The target was an FprA family A-type flavoprotein from bacteria.

Target sequence: MRKVAIVYTTQTGETEKMAESIADGVRAAGGEATLMKMEDVKDPAILNDFDAIALGSPTQEAKEIPAAAEFMERLAASGVTGKYCNAFGSYGWSGEAPYHLALKAERECGMKMIGEPLKAQQGIRDTDLDVCRAFGMKMVFGE

Starting nanobody (VHH) binder, numbered sequentially along the chain: DVQLVESGGGLVQPGGSLRLSCAASESISSVNILAWYRQGPGEQRELVAVIFNDGETKYADSVKGRFTISRDNAKNMVYLLMSNLRPEDTAVYYCNRAVNYPWGQGTQVTVSS

This is the structural model for those sequences.
Amino acid sequence: MRKVAIVYTTQTGETEKMAESIADGVRAAGGEATLMKMEDVKDPAILNDFDAIALGSPTQEAKEIPAAAEFMERLAASGVTGKYCNAFGSYGWSGEAPYHLALKAERECGMKMIGEPLKAQQGIRDTDLDVCRAFGMKMVFGE
Amino acid sequence: DVQLVESGGGLVQPGGSLRLSCAASESISSVNILAWYRQGPGEQRELVAVIFNDGETKYADSVKGRFTISRDNAKNMVYLLMSNLRPEDTAVYYCNRAVNYPWGQGTQVTVSS
């Protein structure tokens, strides 16, 4: 059973809706999903207990929000590495945050990226949540 | 809600082949996740295969290379082609969407000499 950590931050609750649907997809694929707020993960070493990590942030001013940037610095400094990884987030305009998180995870943390980052425009629709569930299933199967 | 009805099960010898069908009551063209699950005697239901709307497929390790999932959106059908069947593939097979949808009655597959 693949253990998947879904580590995210949110402002309006939309990235959180994405995270919850990703967790549903992980569980539907037979994986174990654990949801964590980035702000609450003081010591990223707890992520060593997981096989895969999904990183989530909304986009603000063409990048991840400060809580996500701060978390990624802690993650890079922690020595946690070699996990299967992907990124997601909601956006109003352009949706750069998931791509920035994915790049940092690969380049600075040594994570094994398993697909394309996922972005969803504000006003999250049921069809967007279905895509999140598929993303979650792929976190279980991805290599 | 889309209702999914399984059919095509039966008794088959080891090494044999069988195609399961799943008929949907409404259009599946916008349904991103369609999957086959199975439940053997005394076991938990497990995911066997999934097909996404973009055509990507994934399989449980136990069936990789032997089973093929497909979808026909025009006919509102999902299929599971099972080949090189083994006694451990004996189960009730269910077609479903990923999460929070009712299970159908399933279709029994029995692999026995």
């Amino acid at each position: 059973m693949r253990k998947v950590a879904i580590v995210y931050t949110t402002q309006t609750g939309e990235t959180e809706k994405m995270a919850e649907s990703i967790a549903d997809g992980v569980r539907a694929a037979g994986g174990e999903a654990t949801l964590m707020k980035m702000e609450d993960v003081k010591d990223p070493a707890i992520l060593n207990d997981f096989d895969a990590i999904a990183l989530g942030s909304p986009t603000q001013e063409a990048k991840e929000i400060p809580a996500a940037a701060e978390f990624m610095e802690r993650l890079a400094a922690s020595g946690v590495t070699g996990k299967y990884c992907n990124a997601f987030g909601s956006y109003g305009w352009s949706g750069e945050a998931p791509y920035h998180l994915a790049l940092k995870a690969e380049r600075e943390c040594g994570m094994k990226m398993i697909g394309e980052p996922l972005k969803a425009q504000q006003g999250i629709r049921d069809t967007d949540l279905d895509v999140c569930r598929a993303f979650g299933m792929k976190m279980v199967f991805g290599e | 809600d889309v209702q999914l009805v399984e059919s095509g099960g039966g008794l088959v010898q080891p090494g044999g082949s069988l195609r399961l069908s799943c008929a949907a009551s409404e259009s599946i063209s916008s349904v991103n996740i369609l999957a086959w699950y199975r439940q053997g005697p005394g076991e938990q239901r497990e995911l066997v295969a999934v097909i996404f709307n973009d055509g990507e497929t994934k399989y449980a390790d136990s069936v990789k290379g032997r089973f093929t999932i497909s979808r026909d959106n025009a006919k509102n059908m999902v299929y599971l082609l099972m080949s090189n069947l083994r006694p451990e593939d004996t189960a009730v097979y269910y077609c479903n969407r990923a999460v929070n949808y009712p299970w159908g009655q399933g279709t029994q597959v029995t692999v026995s000499s």

All structures and changes in binding were predicted rather than measured.

The first mutant changed the binder's Phe52 to Leu, in CDR2, and predicted affinity was far lower. The phenylalanine had rested against Ala134, Met137 and Lys138 on a target helix, whereas the mutant could not be placed reliably. Leucine is also hydrophobic, so the broad, flat ring probably mattered. The starting design remained the current lead.

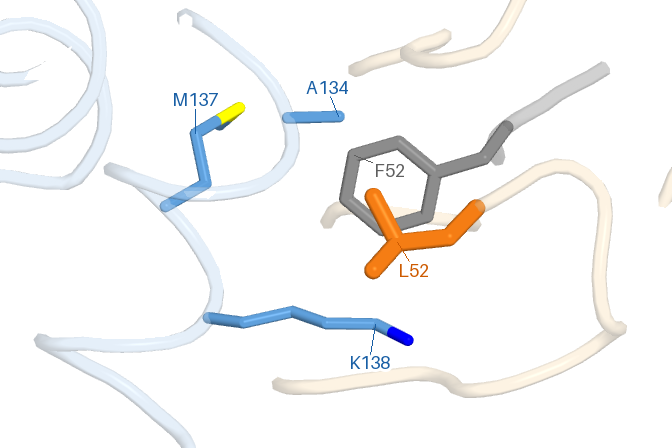
Phe52 to Leu beside target Ala134, Met137 and Lys138, with the old side chain gray, the new one orange and target residues blue. Only one of the repeated predictions is pictured each time, with dashes for its possible hydrogen bonds; the text goes by what most predictions agree on, which may be fewer bonds.

Combining Ile33 to Met (CDR1), Glu56 to Tyr (CDR2) and Arg97 to Asn (CDR3) produced a large predicted loss. Ile33 had lain against the target's Arg133, Ala134 and Met137, Glu56 had formed a salt bridge with target Lys138, and Arg97 had lacked a stable partner. No dependable binding arrangement emerged. Reshaping a hydrophobic contact or removing the salt bridge could have been responsible, but the mutations were not separated.

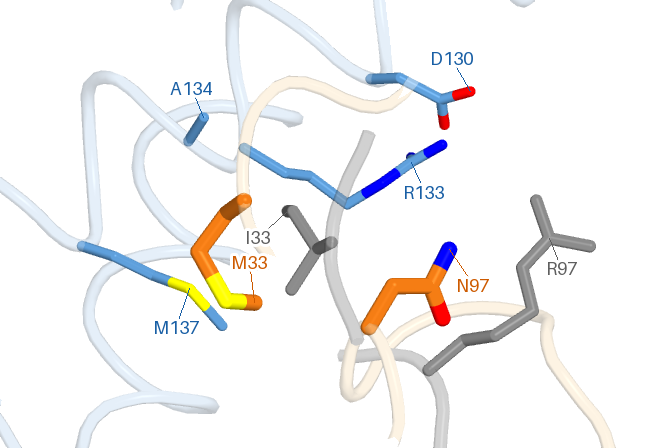
Ile33 to Met and Arg97 to Asn, with target Asp130, Arg133, Ala134 and Met137.

With Lys58 to Leu in CDR2, predicted affinity was essentially unchanged. Leucine kept the lysine's contact with the target's Phe141 and also reached Lys138, while the binder's Asp54 lost its salt bridge to that target lysine. These effects may have offset each other, and the mutation was not kept.

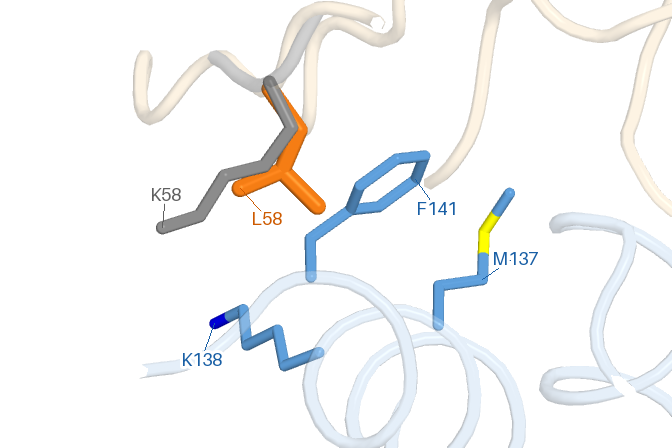
Lys58 to Leu, with target Met137, Lys138 and Phe141.

A mutant carrying Asn32 to Leu (CDR1), Asp54 to Tyr and Tyr59 to Trp (both CDR2) ranked far worse. Asn32 had grazed the target's Asp130, Val131 and Ala134, Asp54 had paired with Lys138, and Tyr59 had brushed Phe141. The mutant's placement was uncertain. Added bulk and the missing negative charge were both plausible causes.

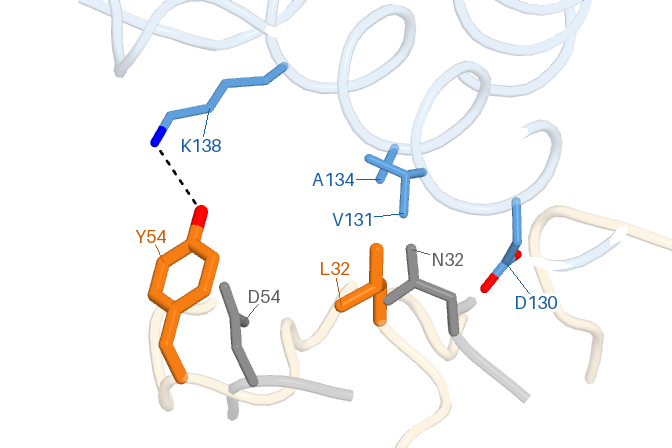
Asn32 to Leu and Asp54 to Tyr, with target Asp130, Val131, Ala134 and Lys138.

Asn32 to Tyr, together with Ala98 to Ser and Asn100 to Asp in CDR3, made the modelled interaction much weaker. Asn32 and Ala98 had made only light contacts, the latter with the target's Ala28 and Met137, and Asn100 had made no consistent one. Without a reliable model of the complex, crowding by the tyrosine was only one possible explanation.

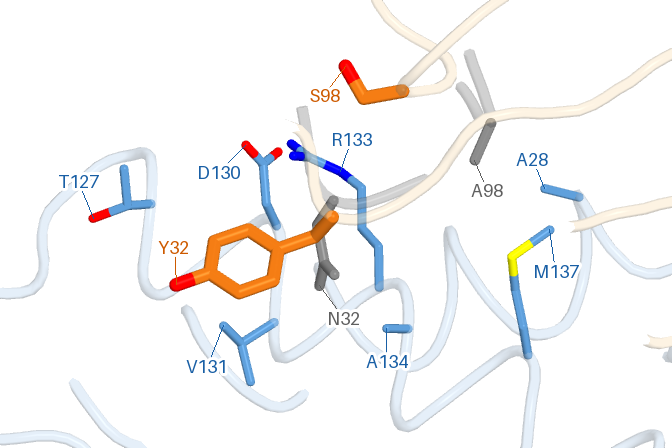
Asn32 to Tyr and Ala98 to Ser, with target residues including Ala28, Asp130, Val131, Ala134 and Met137.

Pairing Asn32 to Arg with Val99 to Ile (CDR3) was far inferior by the score. Val99 had sat against the target's Asp24 and Arg133. Although arginine could in principle have paired with target Asp130 near position 32, no convincing complex was obtained. Both mutations enlarged a side chain, and either might have exceeded the available space.

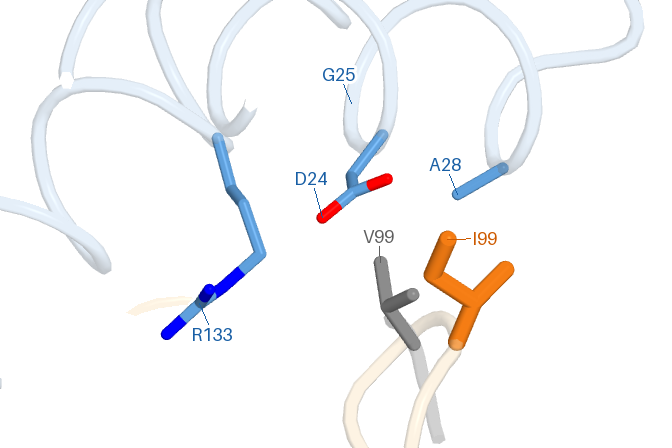
Val99 to Ile, with target Asp24, Gly25, Ala28 and Arg133.

Val99 to Thr alone gave a predicted gain. Threonine retained the contact with the target's Asp24 and exchanged Arg133 for Ala28. It is about the size of valine but carries a hydroxyl, which may have suited these partly charged surroundings, although no hydrogen bond was identified. This mutant became the current lead.

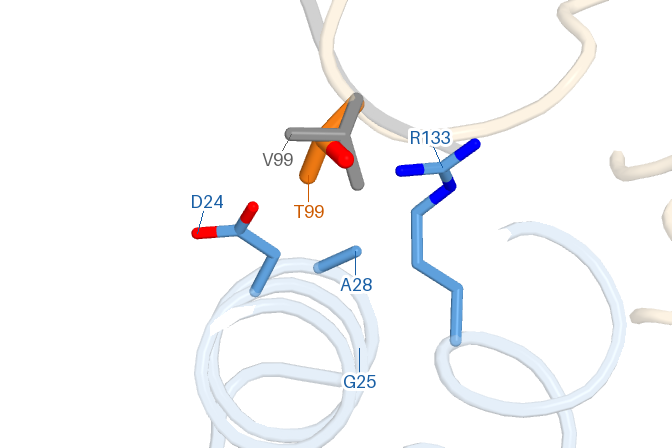
Val99 to Thr, with target Asp24, Gly25, Ala28 and Arg133.

When Val50 to Thr and Tyr59 to Leu (both CDR2) were added with Asn100 to Val, predicted affinity was lower. Thr50 kept the contact with target Met137 and added Phe141, Leu59 no longer reached Phe141, and Val100 settled against Arg133, which the asparagine had only skimmed along with Asp24. Meanwhile, the binder's Phe52 traded Met137 for Phe141, and Asp54 lost its salt bridge to Lys138. This disturbance of CDR2 may have outweighed the new contacts.

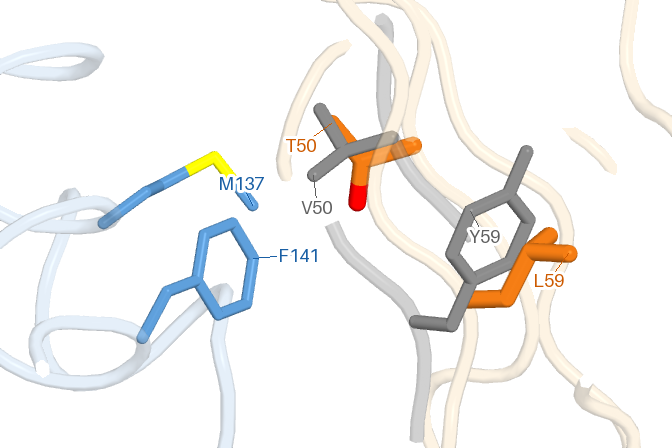
Val50 to Thr and Tyr59 to Leu, with target Met137 and Phe141.

The combination of Val31 to Phe (CDR1), Thr57 to Ile (CDR2) and Asn100 to Asp ranked better. Phe31 made a glancing contact with the target's Asp130 where valine had made none, and position 57 stayed clear of the target. Asp100 lost the slight contact with Asp24 but remained near Arg133, whose charge it complemented. The binder's Asn32 also gained a backbone hydrogen bond to Asp130. No single mutation could be credited, and all three entered the current lead.

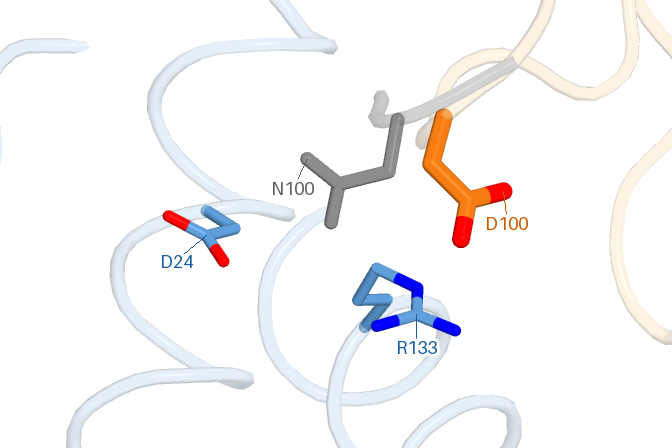
Asn100 to Asp, with target Asp24 and Arg133.

Ala98 to Ser, this time by itself, weakened the modelled interaction. The light contacts at this position moved from the target's Ala28 and Met137 to Asp130 and Arg133. The binder lost hydrogen bonds from Asn32 to Asp130 and from framework Tyr37 to the Ala28 backbone, as well as the packing of Glu56 against Lys138. Even one added hydroxyl apparently altered how the binder sat.

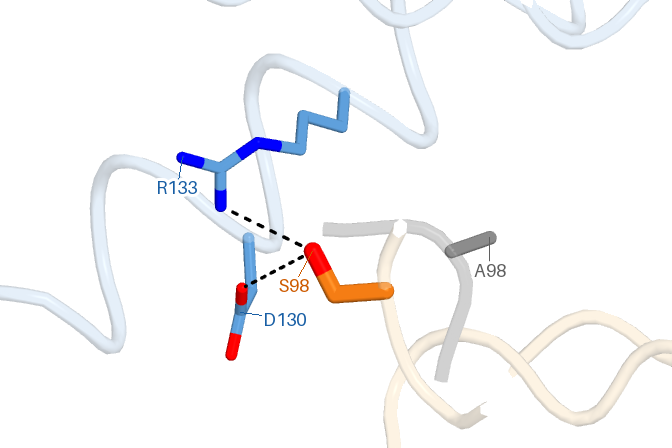
Ala98 to Ser, with target Asp130 and Arg133 and the old binder superimposed on the new pose.

Predicted affinity was higher with Asn32 to Ala. Alanine still nestled against the target's Asp130 and Val131, though without the backbone hydrogen bond, and Tyr101 in the binder's CDR3 now lay against Asp130 and hydrogen bonded to it. The Tyr37 hydrogen bond was lost, as was the packing of Val50 with Met137 and of Glu56 with Lys138. A small side chain may have let the loops fit better around Asp130, consistent with the losses in mutants carrying Leu, Tyr or Arg here. Ala32 joined the current lead.

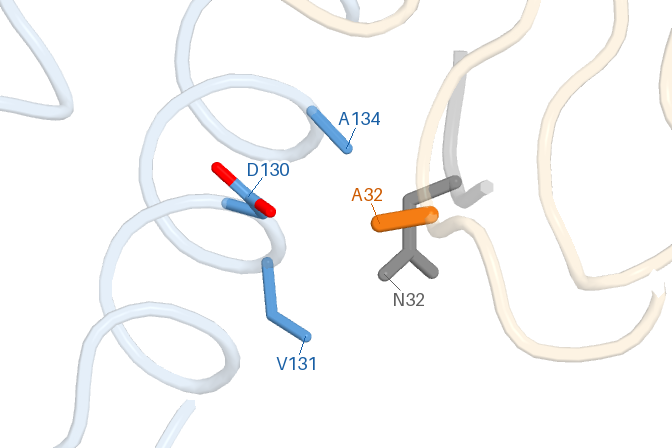
Asn32 to Ala, with target Asp130, Val131 and Ala134.

Phe52 to Ile brought a large predicted loss. Of the ring's target partners, isoleucine kept Lys138 but gave up Ala134 and Met137. The binder also lost the contacts of Ala32 with Val131 and Asp100 with Arg133, and the Tyr101 hydrogen bond to Asp130. Together with the leucine result, this suggested that a smaller aliphatic side chain could not replace the ring in seating the binder on the helix.

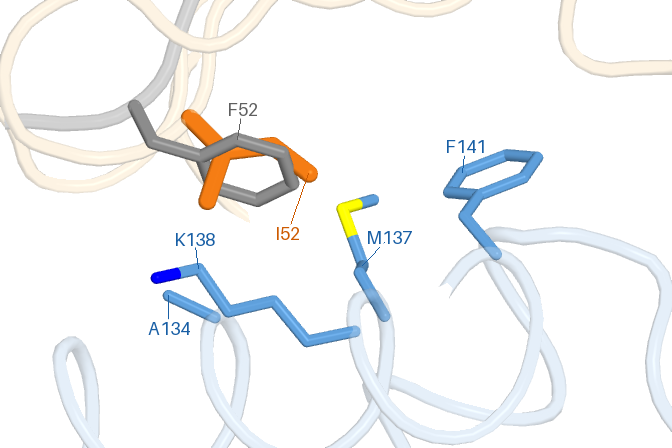
Phe52 to Ile, with target Ala134, Met137, Lys138 and Phe141.

The modelled interaction became stronger with Ser29 to Ala (CDR1) and Asn53 to Gly (CDR2). Neither binder position engaged the target consistently before or after. Framework Leu47 gained a contact with target Met137, while Asp100 no longer packed against Arg133. The contacts did not clearly explain the gain, which may have come indirectly from loop shape. Both mutations were carried into the current lead.

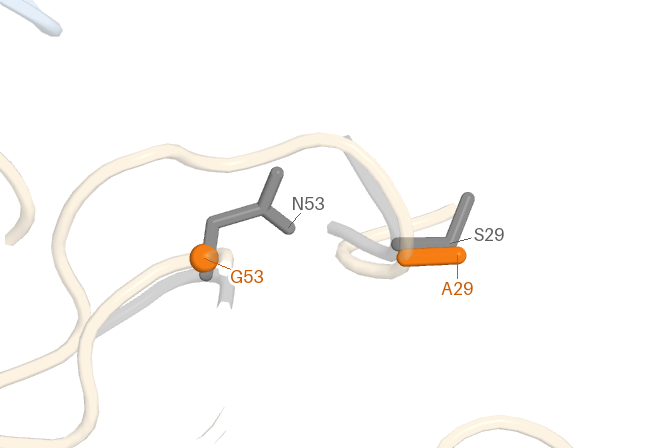
Ser29 to Ala and Asn53 to Gly, with no target residue close enough to be drawn.

Ala98 to Gln ranked far worse. Where alanine had just grazed the target's Asp130 and Arg133, glutamine hydrogen bonded to both and leaned on Arg133, and the binder's Thr99 gained contact with Ala28. An unfavorable approach between binder Asp100 and Asp130 also disappeared. However, Tyr101 lost both its hydrogen bond and its packing with Asp130. As with serine, a larger polar residue seemed to disrupt neighboring interactions, at a cost its own contacts did not repay.

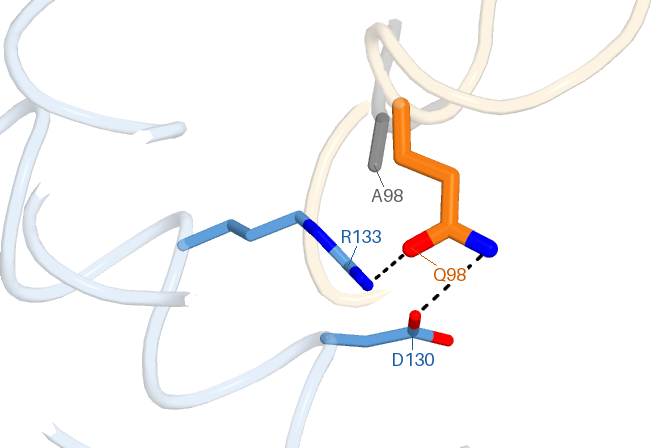
Ala98 to Gln, with target Asp130 and Arg133.

After Ile33 to Arg, predicted affinity was much lower. The binder adopted a different pose, in which the arginine left the isoleucine's site at target Arg133, Ala134 and Met137, contacted Gln121 and Gln122, and hydrogen bonded to the Gln122 backbone. A long, positive side chain was probably a poor match for a largely nonpolar patch bordered by another arginine.

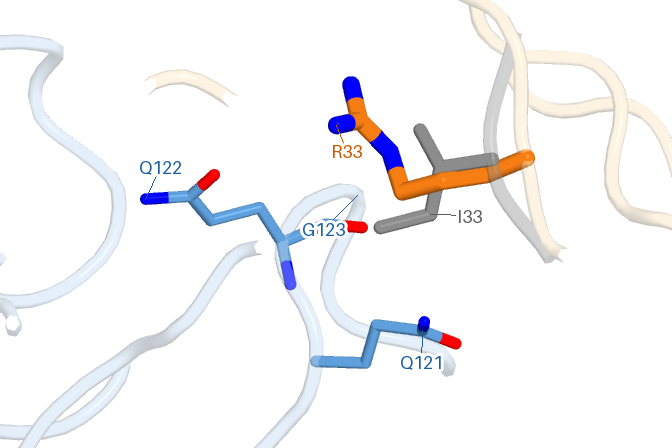
Ile33 to Arg, with target Gln121, Gln122 and Gly123 and the old binder superimposed on the new pose.

Lys58 to Tyr was inferior by the score. Tyrosine touched the target's Phe141 as lysine had, the binder's Phe52 also reached Phe141, and Asp100 no longer lay close to target Asp130. These changes did not account for the loss. Since leucine had been neutral, the rigid ring seemed a likelier cause than the missing charge.

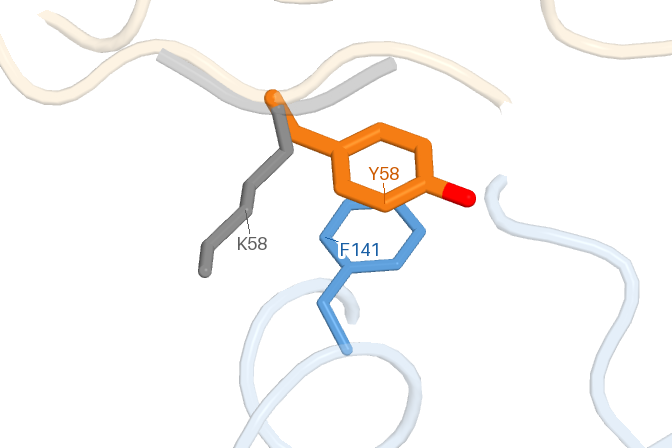
Lys58 to Tyr, with target Phe141.

Tyr59 to Ile with Tyr101 to Phe made the modelled interaction far weaker. Ile59 lost the marginal contact with the target's Phe141, and Phe101 kept neither the hydrogen bond nor the packing with Asp130. Relief of the like-charge approach between binder Asp100 and Asp130 did not compensate. The missing Tyr101 hydroxyl was a likely cause, but it was not isolated, and every mutant that replaced Tyr59 had also ranked worse.

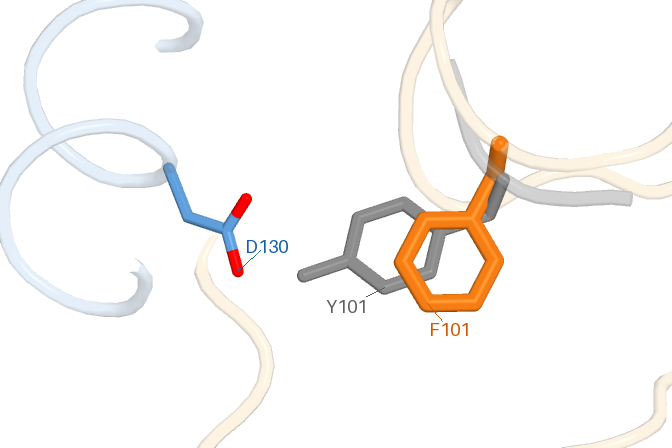
Tyr101 to Phe, with target Asp130.

The best design overall was therefore the lead obtained with Ser29 to Ala and Asn53 to Gly, which also carried Val31 to Phe, Asn32 to Ala, Thr57 to Ile, Val99 to Thr and Asn100 to Asp. It ranked far better than the starting nanobody, and its interface was predicted with confidence.

Final sequence: DVQLVESGGGLVQPGGSLRLSCAASESIASFAILAWYRQGPGEQRELVAVIFGDGEIKYADSVKGRFTISRDNAKNMVYLLMSNLRPEDTAVYYCNRATDYPWGQGTQVTVSS

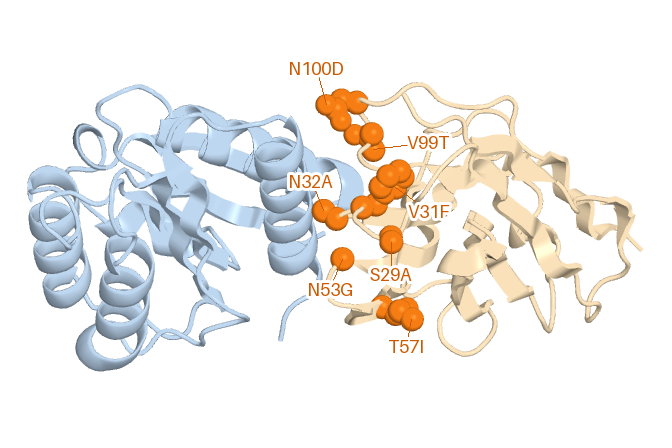
The final complex, with the target pale blue, the binder pale orange and side chains that differ from the start as orange spheres.

For this helical site, the predictions favored a hydrophobic center with complementary polar groups at its edges. The binder's Ile33 and aromatic Phe52 covered target Ala134 and Met137, supported by Val50 on Met137 and Leu47 on Ala29, Met137 and Phe141. At one edge, acidic Asp54 and Glu56 paired with target Lys138, and Lys58 lay against Phe141. At the other, target Asp130 accepted a hydrogen bond from Tyr101 and formed a salt bridge with Arg97, while binder Asp100 paired with target Arg133 despite lying near Asp130. Alanine was preferred at binder positions 32 and 98, and threonine over valine at 99.

The predictions argued against aliphatic replacements for Phe52, arginine at 33, larger polar residues at 98 and tyrosine at 58. Less certainly, because these came only in combinations, they disfavored bulk at 32 and replacing Asp54, Glu56, Tyr59 or Tyr101. New contacts alone did not ensure a predicted gain, particularly when they came at the expense of existing interactions with the target's Asp130 or Lys138.